The target is a DUF4327 domain-containing protein from Cyanophyceae.

Target sequence: MAVLERYCISDFQDEVRALVARGSVGRQQRIYELKRFFDDRQWPEVEHLLNEYDYLLRGRIIDLVGAECWTND

Starting minibinder sequence: SRWELRMYRRPLDQPLRLIRAVAGTDDLAAKRDYVNFHDYLMERLRALGSPAARRAYERYYREGAAPIDTFRRILAAAQ

Computed backbone of the complex, before any changes:
Amino acid sequence: MAVLERYCISDFQDEVRALVARGSVGRQQRIYELKRFFDDRQWPEVEHLLNEYDYLLRGRIIDLVGAECWTND
Amino acid sequence: SRWELRMYRRPLDQPLRLIRAVAGTDDLAAKRDYVNFHDYLMERLRALGSPAARRAYERYYREGAAPIDTFRRILAAAQ
């Protein structure tokens, strides 16, 4: 079992951006709806990060990752 | 623990205001979101397993159960 370096907010945001890009969730959906994509051990760490950066579980995914997913210009 | 209070218990203190606002509309999506978040909170509070979480669960259920049941019936009827 390899433990990577500390899981940070940008790592989480990147994972969510990938979910949006695949069509698994929409930017208008609520952040708490992301739980089903994370296992039971990882999700509490995500909840901690969300609280640390003052994101609300009932906030929308667009608030977490922005309106557009990293298009050039 | 303090982040738990902020993340879970503060949203529980808002439910009565939100329930009244949602109950006064025909917005089925808002009712569905409220029910889904309620289910999320109950599962997470139960999983925390502490006496404080159990008391919060019991208080929240008592204060929110009837509106939630009403929303569930409305949503089921709309299917």
């Amino acid at each position: 079992m390899a433990v990577l370096e500390r899981y940070c907010i940008s790592d989480f945001q990147d994972e969510v951006r990938a979910l949006v890009a695949r069509g698994s969730v929409g930017r208008q959906q609520r952040i708490y709806e992301l739980k089903r994509f994370f296992d039971d051990r990882q999700w509490p760490e995500v909840e901690h990060l969300l609280n640390e950066y003052d994101y609300l579980l009932r906030g929308r995914i667009i608030d977490l990752v922005g309106a557009e997913c990293w298009t050039n210009d | 623990s303090r982040w738990e209070l902020r993340m879970y218990r503060r949203p529980l203190d808002q439910p009565l205001r939100l329930i009244r606002a949602v109950a006064g509309t025909d917005d089925l999506a808002a009712k569905r979101d409220y029910v889904n978040f309620h289910d999320y909170l109950m599962e997470r509070l139960r999983a925390l397993g502490s006496p404080a979480a159990r008391r919060a669960y019991e208080r929240y259920y008592r204060e929110g159960a009837a509106p939630i049941d009403t929303f569930r019936r409305i949503l089921a009827a709309a299917q």

Nothing here has been assayed; all structures and effects on binding are a model's predictions.

E4L likely makes the binder far looser than the starting design. The binder's E4, in its first helix, has no lasting contact with the target, yet with leucine there the model cannot place the binder reliably. The contacts do not explain this, and the starting sequence remains the working design.

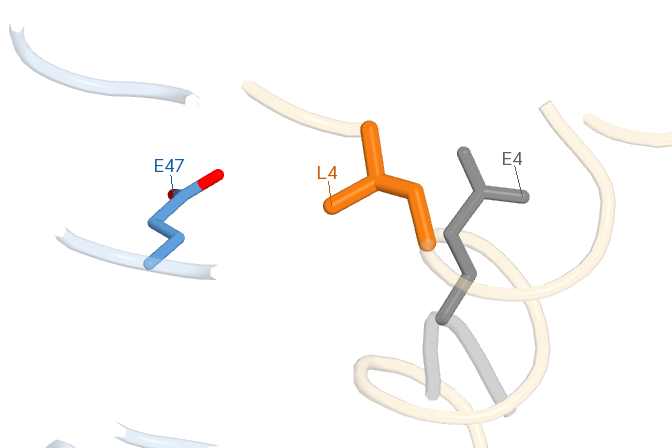
E4L beside target E47, with the old side chain in gray, the new one in orange and the target in blue. Throughout, dashed lines are the polar contacts of just the one model drawn; the text follows the consensus of the predictions, so the two can differ.

If Y40R is tested, it should come out far behind the working design. In the binder's second helix, Y40 rests against target Y32, K35, W43 and L57 and hydrogen-bonds to W43 and E47. The arginine variant has no convincing bound arrangement, probably because a flexible, charged chain cannot replace a flat ring tipped with a hydroxyl.

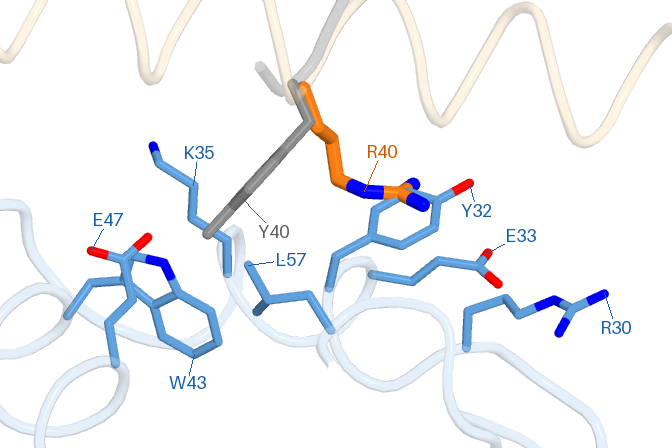
Y40R overlaid on the earlier pose, among target R30, Y32, E33, K35, W43, E47 and L57.

W3A, E4L and P11E together are a probable large improvement in binding. All lie in the first helix. Binder W3 originally lies against target E47 and H48; now L4 takes that place, while the small A3 only grazes target H48 and N51. Binder E11 brushes target L56 and L57, where proline had no regular partner. In the second helix, D33 and N36 lose some contact with target Y32, and Y40 with target W43.

Since E4L alone fares badly, leucine may need the room that removing tryptophan provides, though no single edit can be credited. All three enter the working design.

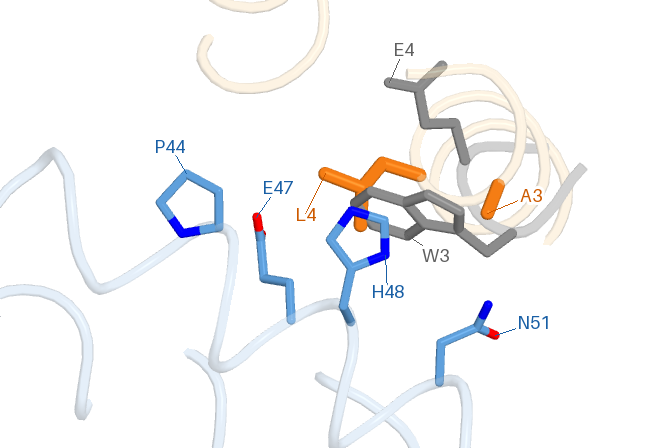
W3A and E4L with target P44, E47, H48 and N51.

For binding to the target, Y40R is predicted to be very harmful in this new background too. Binder Y40 still sits against target Y32, K35 and L57 and hydrogen-bonds to W43 and E47, and arginine again leaves the complex unresolved. Remodelling the first helix apparently does not relieve the dependence on tyrosine, which stays.

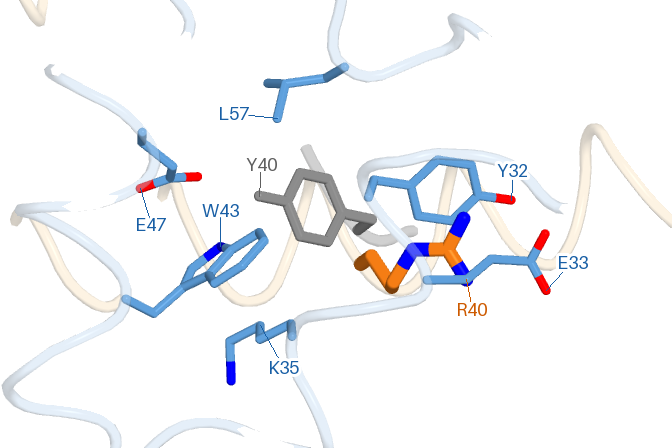
Y40R superimposed on the earlier pose, with target Y32, E33, K35, W43, E47 and L57.

With L4K, R10H and F37Q applied, binding is presumably much reduced. In the working design, L4 leans on target E47 and H48, R10 skims target N51, and F37, in the second helix, fits against target Y32, L57 and R58. The variant cannot be docked with confidence and is set aside. Making two hydrophobic contact residues polar is a plausible cause, but the edits cannot be separated.

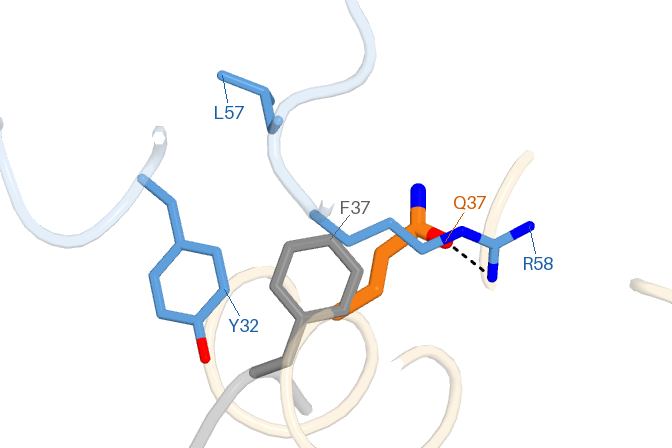
F37Q with target Y32, L57 and R58.

E63R likely makes the binder neither tighter nor looser than the working design. Position 63 is in the binder's third helix, and neither side chain engages the target, which may be why a full charge reversal is tolerated. The edit is not carried forward.

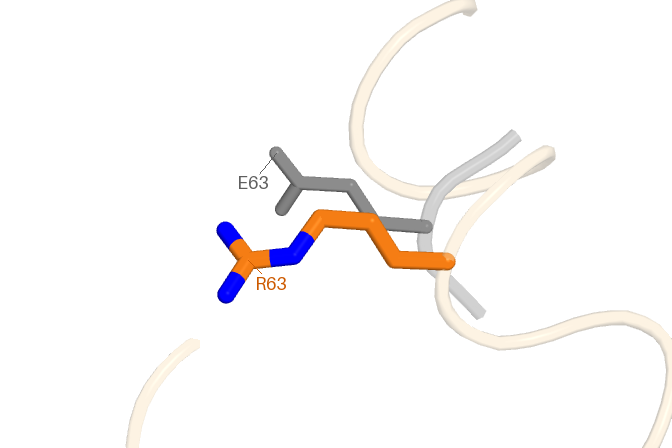
E63R, with no target residue near enough to draw.

If F37P is tested, it should fall far behind the working design. The binder loses the ring that meets target Y32, L57 and R58, and no dependable complex emerges. Proline also lacks a backbone amide hydrogen and may distort the second helix. The working design is unchanged.

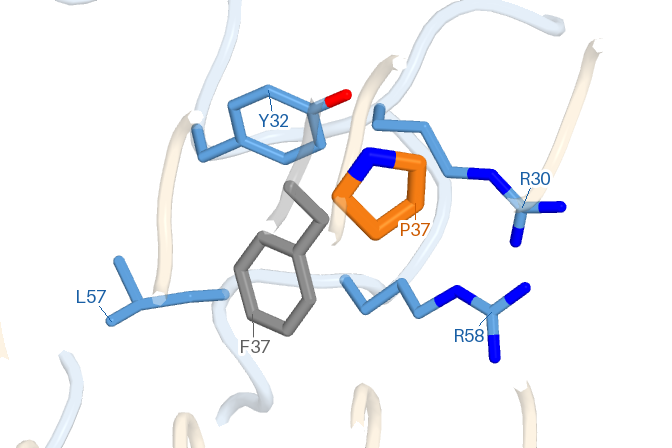
F37P laid onto the earlier pose, near target R30, Y32, L57 and R58.

D26G is probably a wash for binding. This binder loop position makes no sustained target contact as either aspartate or glycine. Elsewhere, binder E11 gains contact with target L57 and a salt bridge to target R58, while binder D33 loses its own bridge to R58. These shifts may offset each other, and the edit is not kept.

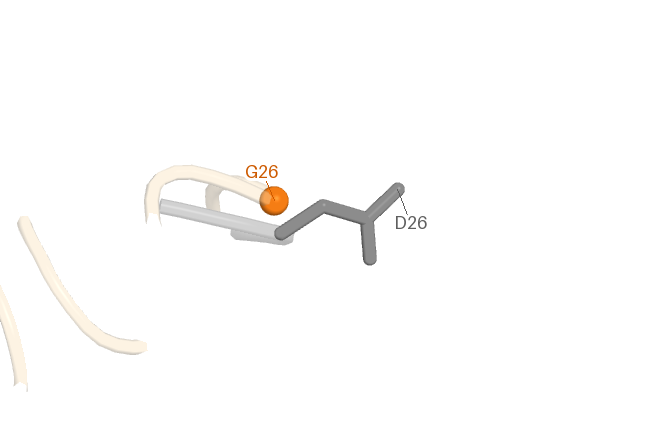
D26G, with no target residue within drawing range.

For binding, the combination of S1N, N36E and F37R is expected to be very harmful. Binder S1, at the chain's start, and N36, in the second helix, only graze target H48 and Y32, respectively, whereas F37 is well packed. The variant finds no reliable placement and is dropped. An arginine at 37 might be repelled by target R30 and R58, although the other edits could contribute.

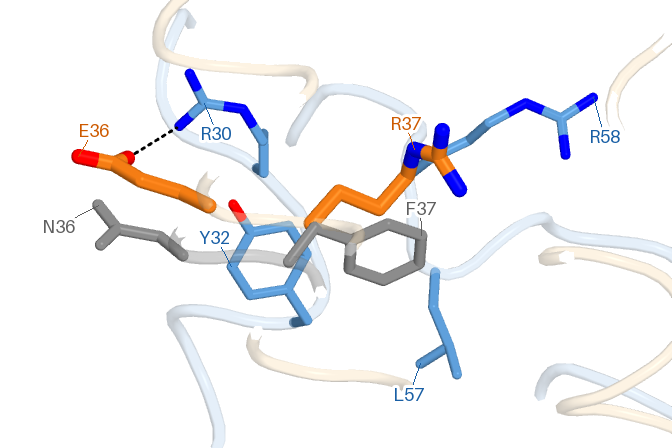
F37R and N36E with target R30, Y32, L57 and R58.

With Y40D applied, binding presumably falls sharply, and the model no longer settles on a complex. Aspartate is likely too short to reproduce tyrosine's contacts with target Y32, K35, W43 and L57, and it brings negative charge toward target E47, another of tyrosine's partners. The binder keeps Y40.

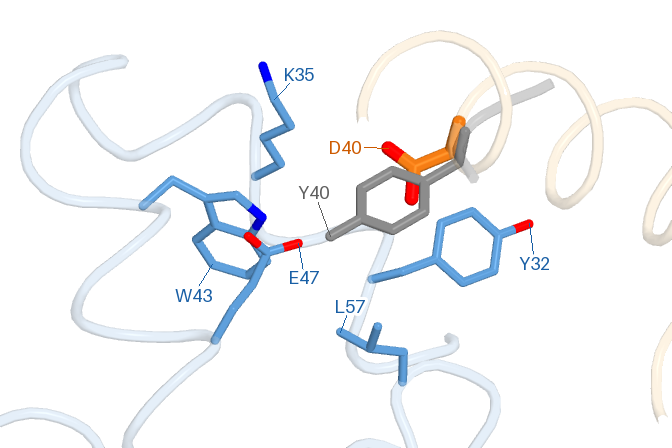
Y40D overlaid on the earlier pose, with target Y32, K35, W43, E47 and L57.

L4V, Q14N and R44V together likely make a far looser binder than the working design. They shorten the leucine lying against target E47 and H48, trim a first-helix glutamine that just reaches target R58, and remove a second-helix arginine's salt bridge to target E47. Binder R44 also sits against the like-charged target K35, but any relief from removing it seems insufficient, since no credible bound arrangement remains. The blame cannot be apportioned, and none of the edits is kept.

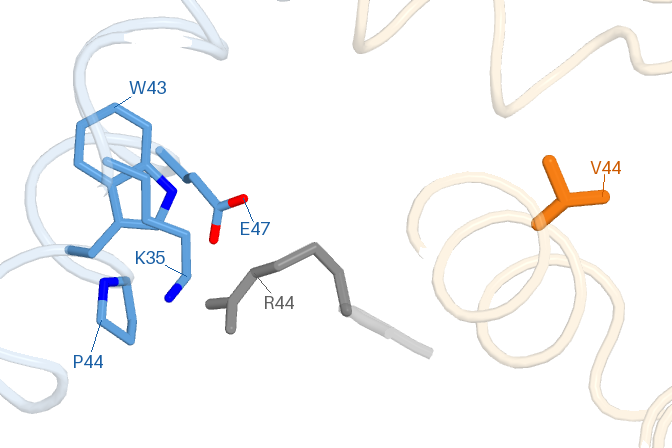
R44V superimposed on the earlier pose, beside target K35, W43, P44 and E47.

If L4W, E11K and N36Y are tested together, they should come out far behind the working design. Large rings replace binder L4, which meets target E47 and H48, and N36, which brushes target Y32, while position 11 reverses charge beside target L56 and L57. Crowding or repulsion from nearby target R58 could be responsible, but the modelled complex is too uncertain to tell. The variant is discarded.

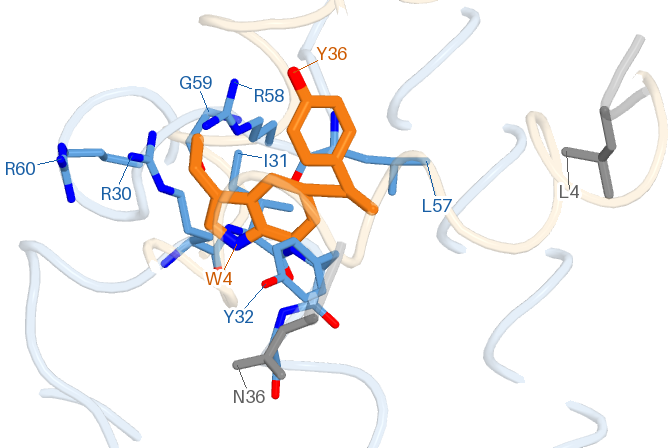
L4W and N36Y laid onto the earlier pose, with target R30, I31, Y32, E33, L57, R58, G59 and R60.

F37D is a probable improvement in binding. Phenylalanine lay against target Y32, L57 and R58; aspartate still touches Y32 and R58, and adds a salt bridge to target R30 and hydrogen bonds to Y32. Binder E11 also settles against target L56 and L57, hydrogen-bonding to the L57 backbone. In exchange, binder D33 loses its bridge to target R58, and binder Y40 and R44 no longer rest on target K35.

A site flanked by arginines thus seems to accept an aromatic ring but prefer a well-placed negative charge. F37D joins the working design.

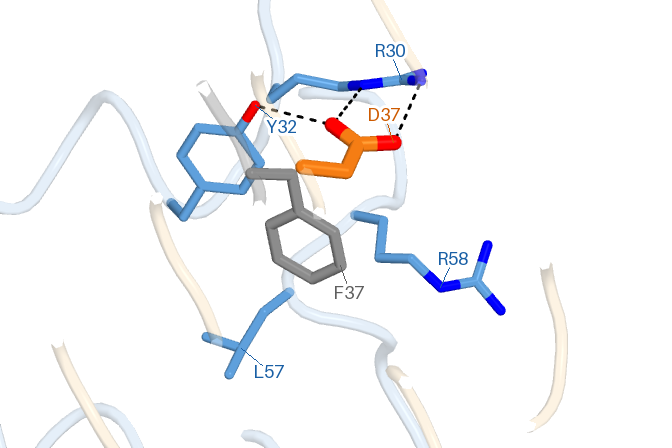
F37D with target R30, Y32, L57 and R58.

For binding, D37N is predicted to be very harmful. Asparagine is nearly the same size as aspartate and could still hydrogen-bond to target Y32, but it cannot form the salt bridge to target R30, and the binder loses its defined placement. This close comparison suggests that a small side chain here needs the charge, having none of phenylalanine's broad packing surface to fall back on. D37 stays.

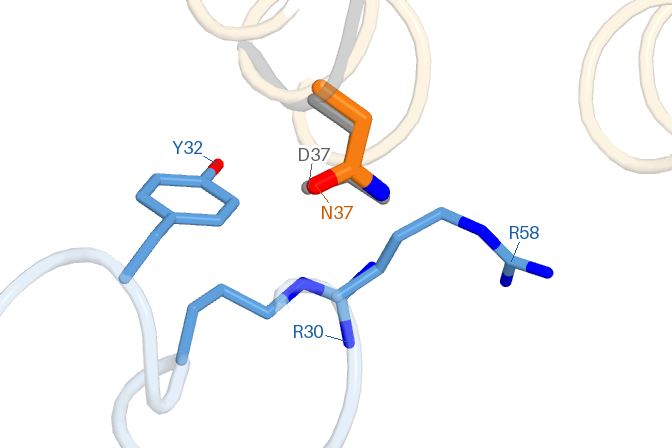
D37N overlaid on the earlier pose, with target R30, Y32 and R58.

With P15V applied, binding is presumably enhanced. In the binder's first helix, P15 presses against target R58, whereas valine hardly reaches it. Binder E11 also loses a hydrogen bond and a salt bridge to R58, and binder D33 its bridge to target R30, so the contacts do not explain the gain. Perhaps the helix is better formed without proline. The edit is carried forward.

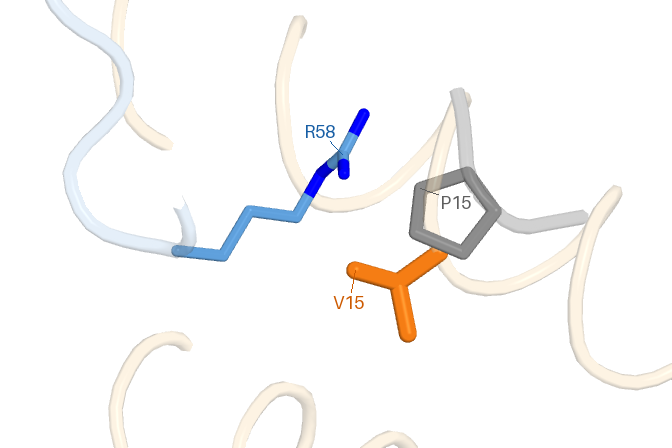
P15V beside target R58.

Y8L, Q14T and R44H together likely make the binder far looser than the working design. In the first helix, Y8 hydrogen-bonds to target E47 and lies against it and L57, while Q14 now hydrogen-bonds to target R58. Binder R44 supplies the salt bridge to E47. Leucine has no hydroxyl, threonine has less reach, and histidine is mostly neutral, so any of the three could explain why no trustworthy complex appears. None is retained.

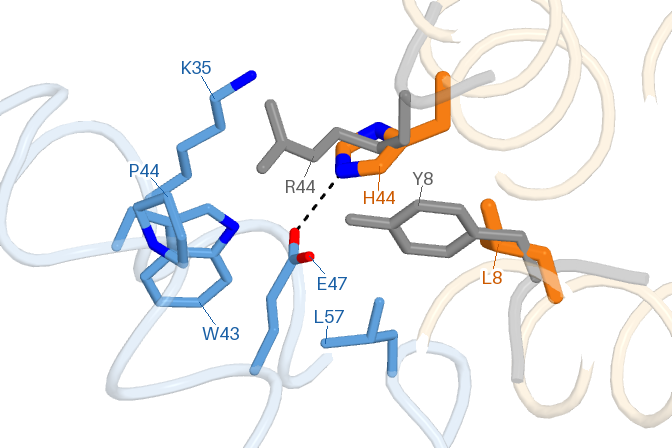
R44H and Y8L with target K35, W43, P44, E47 and L57.

The best design overall carries W3A, E4L, P11E, P15V and F37D. Its interface is modelled with confidence, and it is predicted to bind far better than the starting design.

Final sequence: SRALLRMYRRELDQVLRLIRAVAGTDDLAAKRDYVNDHDYLMERLRALGSPAARRAYERYYREGAAPIDTFRRILAAAQ

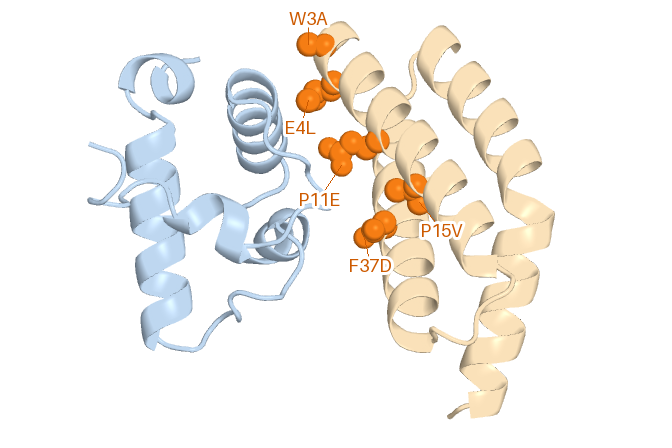
The whole final complex, with the target in pale blue, the binder in pale orange and side chains that differ from the start as orange spheres.

The predictions favor a binder that meets this target with its first two helices, and the clearest evidence concerns the second. Position 40 wants tyrosine, with its ring against target Y32 and L57 and its hydrogen bonds to target W43 and E47. Position 37 does best with aspartate, paired with target R30 and bonded to target Y32, while phenylalanine is a workable second choice. Arginine at 44 pairs with target E47, although its importance is inferred only from contacts and combined edits.

On the first helix, the predictions favor a small residue at 3, leucine at 4 and glutamate at 11 as a set, with leucine on target E47 and H48 and glutamate along the target's L56 to R58 loop. Valine is preferred to proline at 15. Binder M7 covers target L50, N51 and L57, and binder Y8 and Q14 hydrogen-bond to target E47 and R58, respectively, though none of these three is varied alone.

The predictions argue against arginine or aspartate at binder position 40, proline or asparagine at 37, and leucine at 4 without its companion edits. More tentatively, they discourage positive charge facing target R30 and R58, and the removal of binder side chains that bond to target E47.